# Mutations in a minibinder directed at ZapA

The target is the cell division protein ZapA from Clostridia.

Target sequence: MTNASQPKKVQVEIYNNTYNIKGNCDENHIRQVANYVDKKMNFIGQRNPHLSLKEIAVLTSINVADELFKLQNDYDKLVQVLEEGKKGIK

Starting binder sequence: DEEEEVKELIRYFSRKFREALKKVEASAGGGESEEEKEKKKEALILAYRIIKRIIEIFLMSGGSSKESLRKLEKKAEAIFDIIYEYIQQ

Folding the sequences together gives this model.
Amino acid sequence: MTNASQPKKVQVEIYNNTYNIKGNCDENHIRQVANYVDKKMNFIGQRNPHLSLKEIAVLTSINVADELFKLQNDYDKLVQVLEEGKKGIK
Amino acid sequence: DEEEEVKELIRYFSRKFREALKKVEASAGGGESEEEKEKKKEALILAYRIIKRIIEIFLMSGGSSKESLRKLEKKAEAIFDIIYEYIQQ
Repeated sequence: MTNASQPKKVQVEIYNNTYNIKGNCDENHIRQVANYVDKKMNFIGQRNPHLSLKEIAVLTSINVADELFKLQNDYDKLVQVLEEGKKGIK
Repeated sequence: DEEEEVKELIRYFSRKFREALKKVEASAGGGESEEEKEKKKEALILAYRIIKRIIEIFLMSGGSSKESLRKLEKKAEAIFDIIYEYIQQ
């Protein structure tokens, strides 16, 4: 009987530190995000060996935000081009 | 393994978009304006950048199943087909 609907902690490793992330969201999704962030922090850390963990985390956050905005911009531009084509400019 | 499959998927779409771009450049579509040709090229470039970025995010996420990879491939192929239909006009 009964399946617990209580929040579960998902244990992830990011940049050599372990975190327990709580939430009702998909465990697989949490792990995917953690893996992505881990790889980004390791890449940035390797290129910036003298920066503190705090600085590496900030640079990673900026990089992720930049990628997000660029993807949104590309999506918006593509939709605009396709919508113009759909109007059947004759 | 899985990482190589994902990298091969990037190469696959790179080839598909490159061939489509060549078709637009060489198009004897009969009287296409330079503006129309440029819009088709822009759509191809934008679609490729979006697909490549999504595949790269998938690669960096790690721990992905083959089922998830095949779903990603199908979605990317559908996007390509939409753009390919557009450039055929």

All structures and outcomes described here are computed rather than measured, and rest on an assessment of each predicted binding interface.

1. The first candidate changes Arg49 to Lys and Arg53 to Pro in the binder's second helix, and ranks worse than the starting design. Lys49 preserves the salt bridge to target Asp74. Pro53, however, gives up the arginine's bridge to Asp74, its packing against target Lys70 and Leu71, and its hydrogen bond to the Lys70 backbone. Since proline also tends to distort helices, it is the likelier cause.

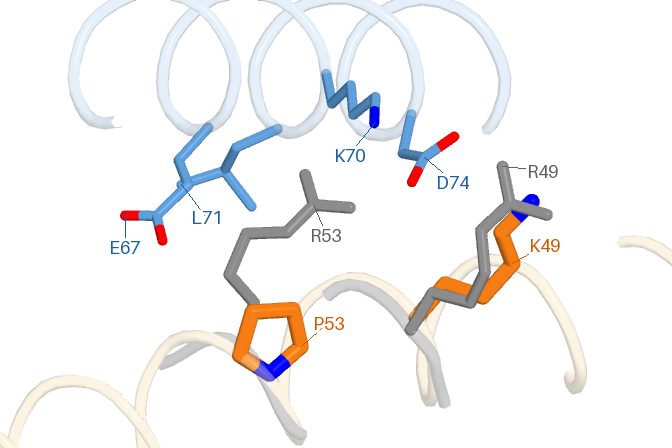
Arg53 to Pro and Arg49 to Lys near target Glu67, Lys70, Leu71 and Asp74, with old side chains gray, new ones orange and target residues blue. Only one of the repeated predictions is pictured each time, with dashes for its possible hydrogen bonds; a bond that most other predictions lack is treated as absent in the text.

2. Changing Lys39 to Phe and Leu46 to Val, both in the second helix, is predicted to impair binding severely. In the parent sequence, Lys39 pairs with target Glu84, and Leu46 rests against target Asp74, Lys77 and Leu78. The candidate cannot be placed reliably on ZapA, so a lost charge pair and the shorter reach of valine are only possible explanations.

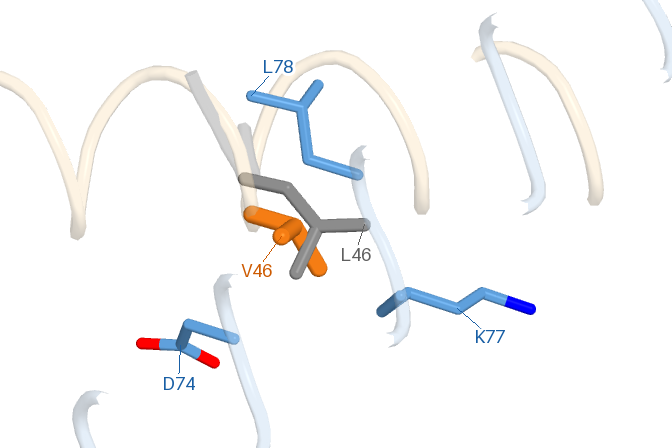
Leu46 to Val beside target Asp74, Lys77 and Leu78.

3. With Arg53 to Met and Met60 to Leu in the second helix, predicted binding is reduced. Met53 lies against target Glu67 and Leu71 but cannot form a salt bridge. Leu60 still meets target Tyr36 and Lys39 but no longer reaches Lys40, and it takes over from binder Ser61 in making a backbone hydrogen bond to target Asn35. Either the missing charge or the reduced packing could be responsible.

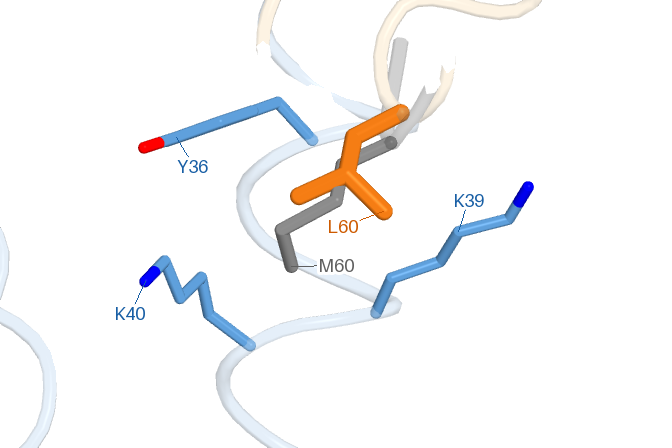
Met60 to Leu with target Tyr36, Lys39 and Lys40.

4. A candidate combining Ile50 to Gly in the second helix with Ile83 to Tyr and Tyr86 to Trp in the third ranks far worse. The original residues cover a largely nonpolar stretch of the target: Ile50 touches Leu71, Asp74, Tyr75 and Leu78, and the other two together touch Leu78, Val81 and Leu82. No dependable arrangement of the complex emerges. Glycine may leave a cavity, while the larger rings may crowd the surface.

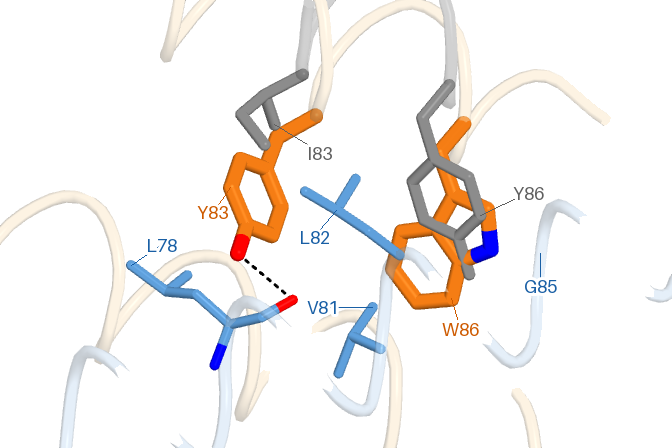
Tyr86 to Trp and Ile83 to Tyr alongside target Leu78, Val81, Leu82 and Gly85.

5. Arg53 to Lys, together with the loop mutation Gly63 to Ala, is expected to enhance affinity. Lys53 stays against target Leu71, but forms its salt bridge with Glu67 instead of Asp74. Ala63 adds packing against target Gln32, and binder Met60 gains a backbone hydrogen bond to target Lys39. Unlike proline and methionine, lysine keeps a positive charge near these acidic residues, although its contribution cannot be separated from that of Ala63. Both mutations enter the parent sequence.

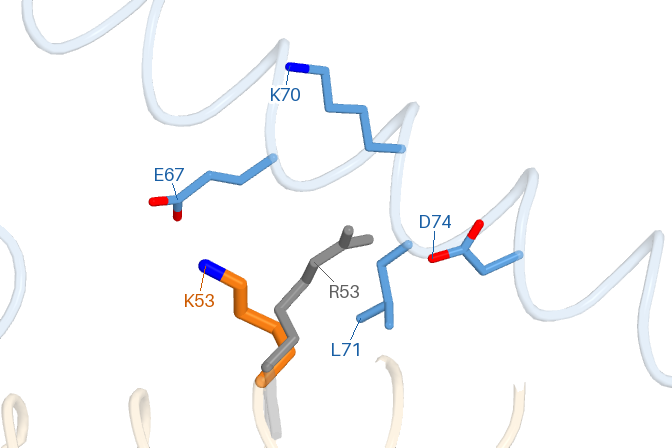
Arg53 to Lys among target Glu67, Lys70, Leu71 and Asp74.

6. The combination of Glu32 to Leu and Met60 to Glu comes out behind in the prediction. Binder position 32, in a loop, makes no lasting contact in either form. Met60 spans target Tyr36, Lys39 and Lys40, whereas Glu60 retains only Tyr36 and loses the backbone hydrogen bond to Lys39. Methionine probably suits the aromatic ring and the hydrocarbon portions of the lysines better than a carboxylate does.

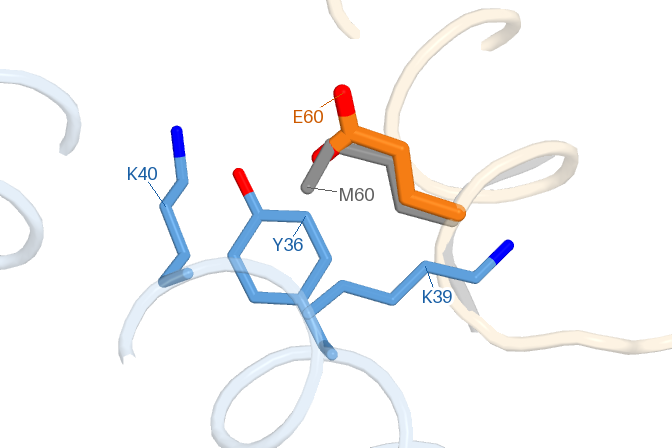
Met60 to Glu near target Tyr36, Lys39 and Lys40.

7. Predicted binding is improved by Lys16 to Arg in the first helix and Ile54 to His in the second. Neither original residue engages the target steadily, nor does Arg16. His54 forms a hydrogen bond to target Tyr75, which an isoleucine side chain cannot do. This plausibly explains the gain, even though binder Met60 loses its backbone bond to target Lys39. Both mutations are carried forward.

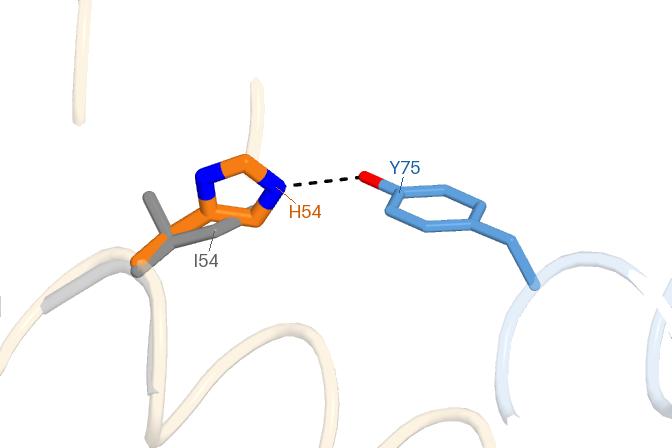
Ile54 to His with target Tyr75.

8. Three mutations along the second helix, Arg49 to Gln, Ile57 to Ser and Ser61 to Leu, are expected to reduce affinity greatly. In the parent sequence, Arg49 pairs with target Asp74, Ile57 leans on target Tyr36, and Ser61 meets target Gln32 and Asn35. The new complex is too uncertain to interpret. Lost charge, lost nonpolar surface and added bulk could each contribute.

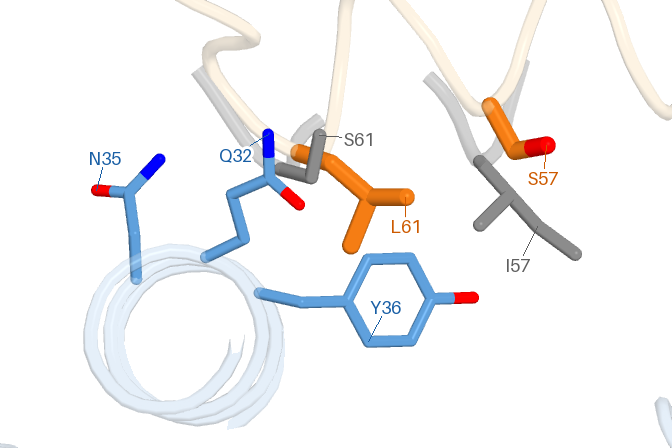
Ser61 to Leu and Ile57 to Ser beside target Gln32, Asn35 and Tyr36.

9. The candidate bearing Ala43 to Gly, Arg49 to Asn and His54 to Leu, all in the second helix, ranks worse. Position 43 only grazes target Leu78 and Val81 before and after, but the salt bridge from position 49 to target Asp74 and the hydrogen bond to Tyr75 disappear. In the third helix, Ile83 loses target Leu78 and Leu82, while binder Ile82 picks up Leu82. The lost polar pairings are a likely cause, and glycine may also loosen its helix.

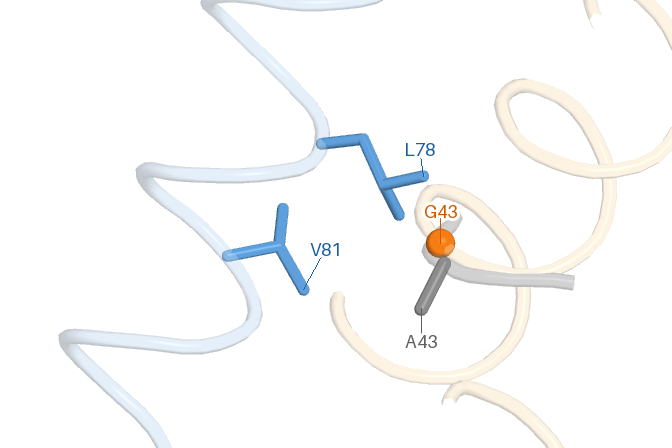
Ala43 to Gly near target Leu78 and Val81.

10. Lys23 to Ile, Glu35 to Arg and Lys39 to Leu together come out ahead in the prediction. Position 23, in the first helix, has no stable contact either way. In the second helix, Arg35 takes over the salt bridge to target Glu84 from Lys39, and Leu39 settles against target Val81 and Glu84. The benefit may lie in adding nonpolar packing while preserving a charge pair. All three mutations join the parent sequence.

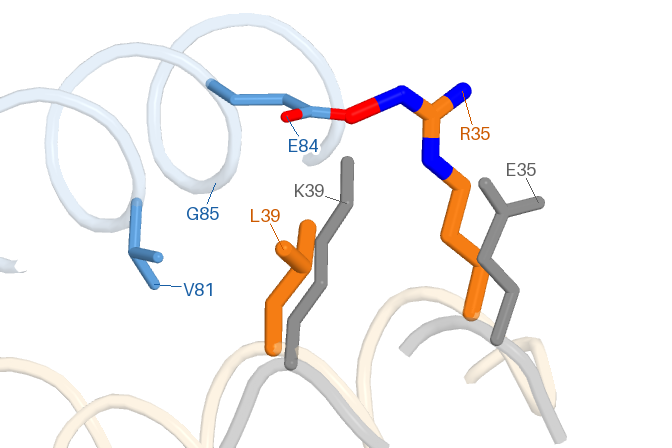
Lys39 to Leu and Glu35 to Arg with target Val81, Glu84 and Gly85.

11. With Arg35 to Glu, His54 to Ile and Met60 to Glu, predicted binding is sharply reduced. The two reversions remove the salt bridge to target Glu84 and the hydrogen bond to Tyr75. Glu60 keeps target Tyr36 and pairs with Lys40, but it loses packing on the lysines and sits close to the negative charge of target Glu67. The new bridge apparently cannot offset these combined costs.

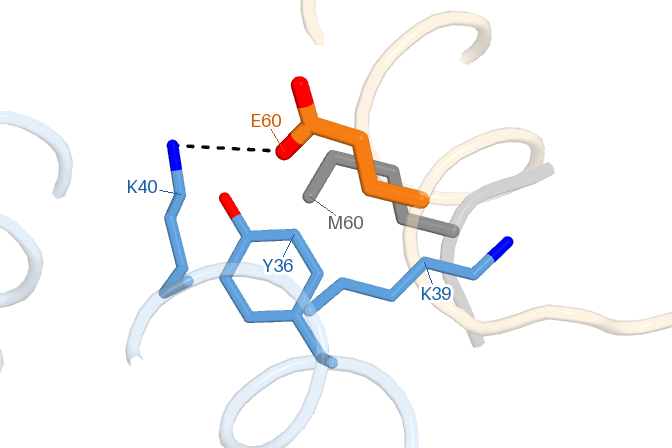
Met60 to Glu alongside target Tyr36, Lys39 and Lys40.

12. Changing Leu39 to Phe and Leu59 to Arg in the second helix gives a candidate that ranks far worse. Leu39 fits against target Val81 and Glu84 in the parent sequence, while Leu59 only brushes target Lys39. No trustworthy placement is found for the candidate. The phenyl ring may be too bulky, or arginine may be repelled by the target lysine. Candidate 2 also carries Phe39, but neither case isolates it.

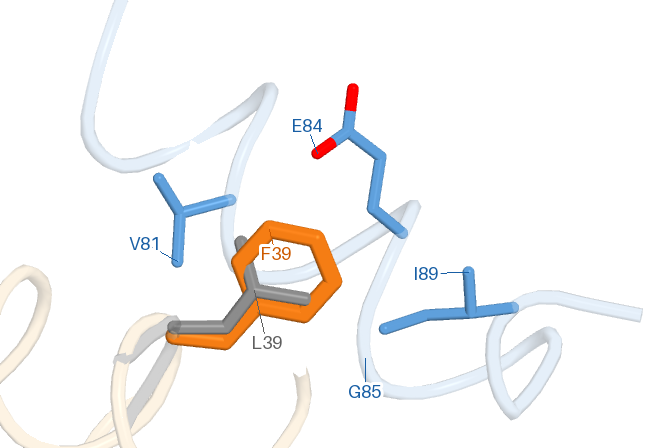
Leu39 to Phe near target Val81, Glu84, Gly85 and Ile89.

13. Leu46 to Glu with Ile57 to Val is predicted to impair binding greatly. The complex is not modelled with confidence, so only the former contacts offer guidance. Glutamate would put a negative charge where leucine lies against target Asp74, Lys77 and Leu78, and the acid and the leucine are poor neighbours for it. Valine would offer target Tyr36 less surface than isoleucine.

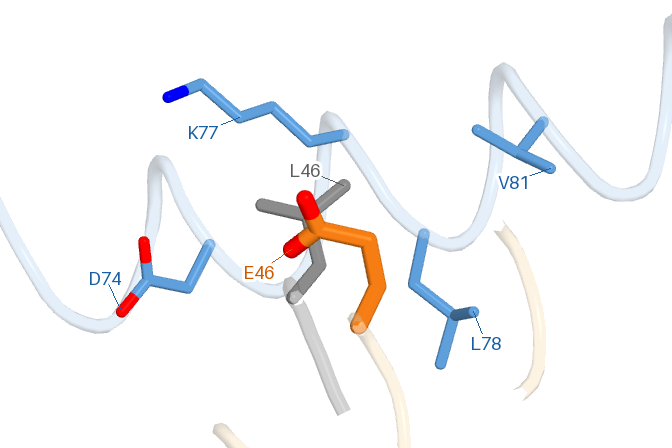
Leu46 to Glu among target Asp74, Lys77, Leu78 and Val81.

14. After Lys37 to Val and Leu59 to Gln in the second helix, predicted binding is essentially unchanged. Position 37 has no persistent partner in either form. Gln59 replaces a glancing contact with target Lys39 by a backbone hydrogen bond, with no evident benefit. Both positions appear to tolerate these mutations, but neither mutation is retained.

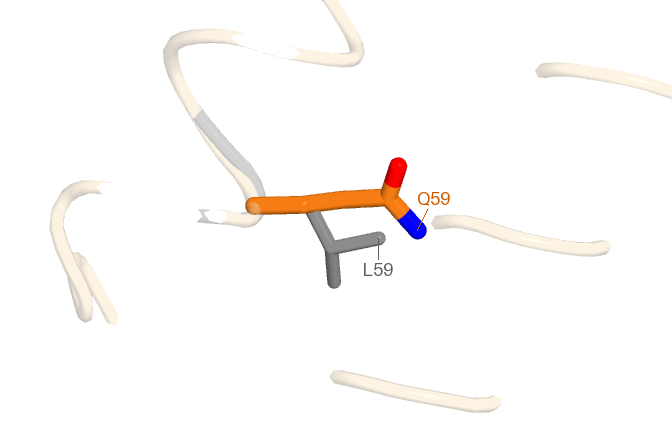
Leu59 to Gln, with no target residue close enough to be drawn.

15. The pair Glu36 to Arg and Leu46 to Met, again in the second helix, comes out far behind in the prediction. Arg36 loses a marginal contact with target Ile89. Met46 touches the same target residues as leucine (Asp74, Lys77 and Leu78), while binder Ile50 loses target Leu71 and binder Arg49 adds packing against Asp74. The fit may be subtly disturbed, but these contacts do not explain so large a decline.

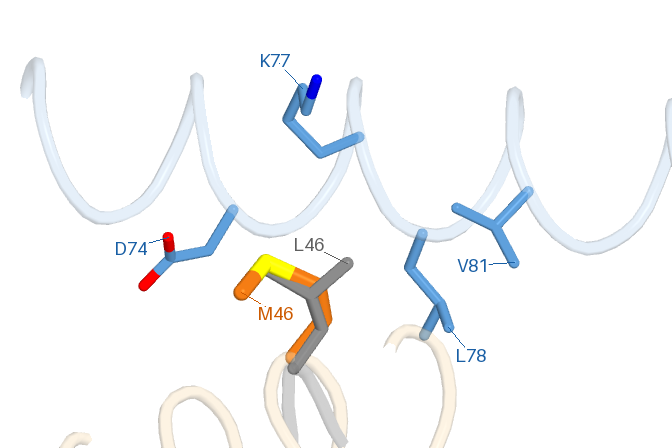
Leu46 to Met beside target Asp74, Lys77, Leu78 and Val81.

16. A candidate with Glu36 to Met and Met60 to Glu ranks about level with the parent sequence. Met36 lies against target Gly85 and Ile89, where glutamate scarcely made contact, and binder Tyr86 gains a hydrogen bond to the backbone of target Val81. Glu60 keeps target Asn35 and Tyr36 but gives up Lys39 and Lys40. A gain at one end of the helix may cancel a loss at the other. The parent sequence is kept.

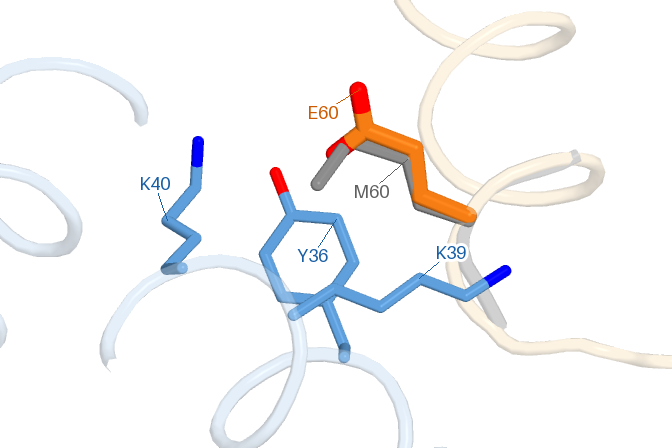
Met60 to Glu with target Tyr36, Lys39 and Lys40.

17. Ala47 to Phe, Arg49 to Leu and Ile57 to Leu, all in the second helix, are expected to reduce affinity severely. The prediction yields no reliable binding geometry. Phenylalanine may not fit where alanine just reaches target Leu78, Leu49 cannot maintain the salt bridge to target Asp74, and the different branching of Leu57 may alter packing against target Tyr36.

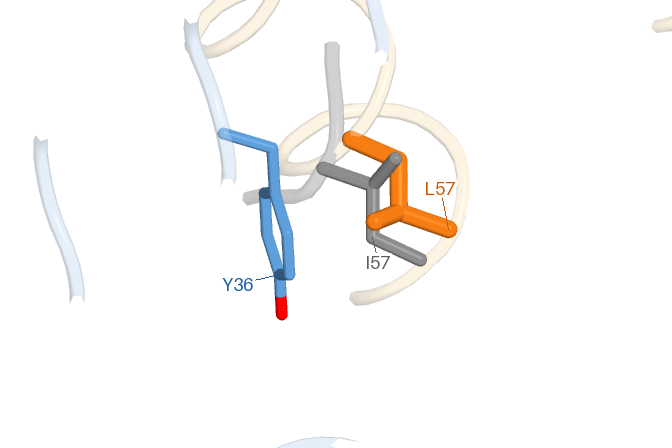
Ile57 to Leu next to target Tyr36.

18. The loop mutations Asp1 to Ser and Ser65 to Asp leave predicted binding about the same. Neither position contacts the target consistently before or after, which probably explains why moving this negative charge matters little. They are not carried forward.

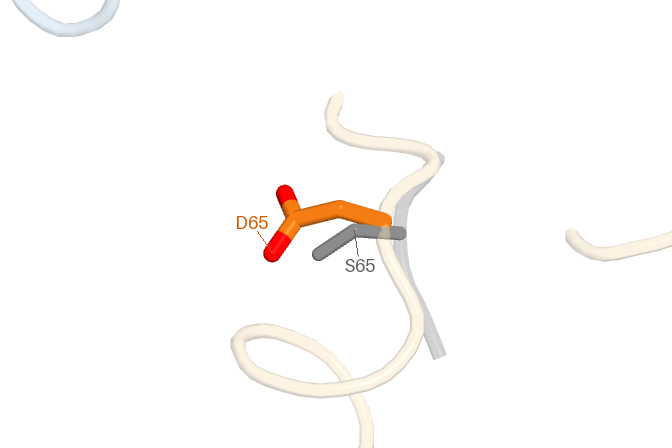
Ser65 to Asp, with no target residue near enough to be shown.

The best design overall is candidate 10, which ranks far better than the starting design and has a confidently predicted interface. It carries Lys16 to Arg, Lys23 to Ile, Glu35 to Arg, Lys39 to Leu, Arg53 to Lys, Ile54 to His and Gly63 to Ala.

Final binder sequence: DEEEEVKELIRYFSRRFREALKIVEASAGGGESEREKELKKEALILAYRIIKKHIEIFLMSGASSKESLRKLEKKAEAIFDIIYEYIQQ

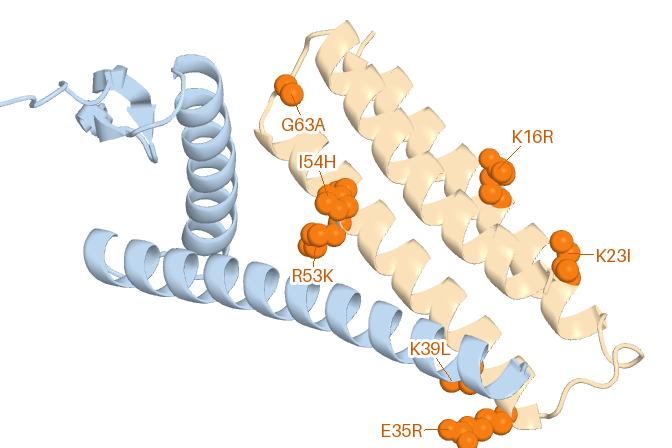
The whole final complex, with the target pale blue, the binder pale orange and the side chains that differ from the start as orange spheres.

Because every candidate combines mutations, the preferences of individual positions are inferences. The predictions favor a nonpolar strip, formed by binder Leu39, Leu46, Ile50, Ile83 and Tyr86, against target Leu71, Tyr75, Leu78, Val81 and Leu82. At the patch around target Tyr36, they favor isoleucine at binder position 57, a long, flexible methionine at 60 and a small serine at 61. Around this packing they favor matched polar partners: positive side chains at binder positions 35, 49 and 53 for target Glu84, Asp74 and Glu67 respectively, and a hydrogen-bonding histidine at 54 for target Tyr75.

The predictions weigh against removing those polar partners, placing proline or glycine in the second helix, or introducing glutamate at 46 or, without compensation elsewhere, at 60. Shape appears to matter alongside hydrophobicity, since candidates with larger aromatic residues at 39, 47, 83 or 86 rank far worse, as do those that include even conservative replacements of Leu46 or Ile57.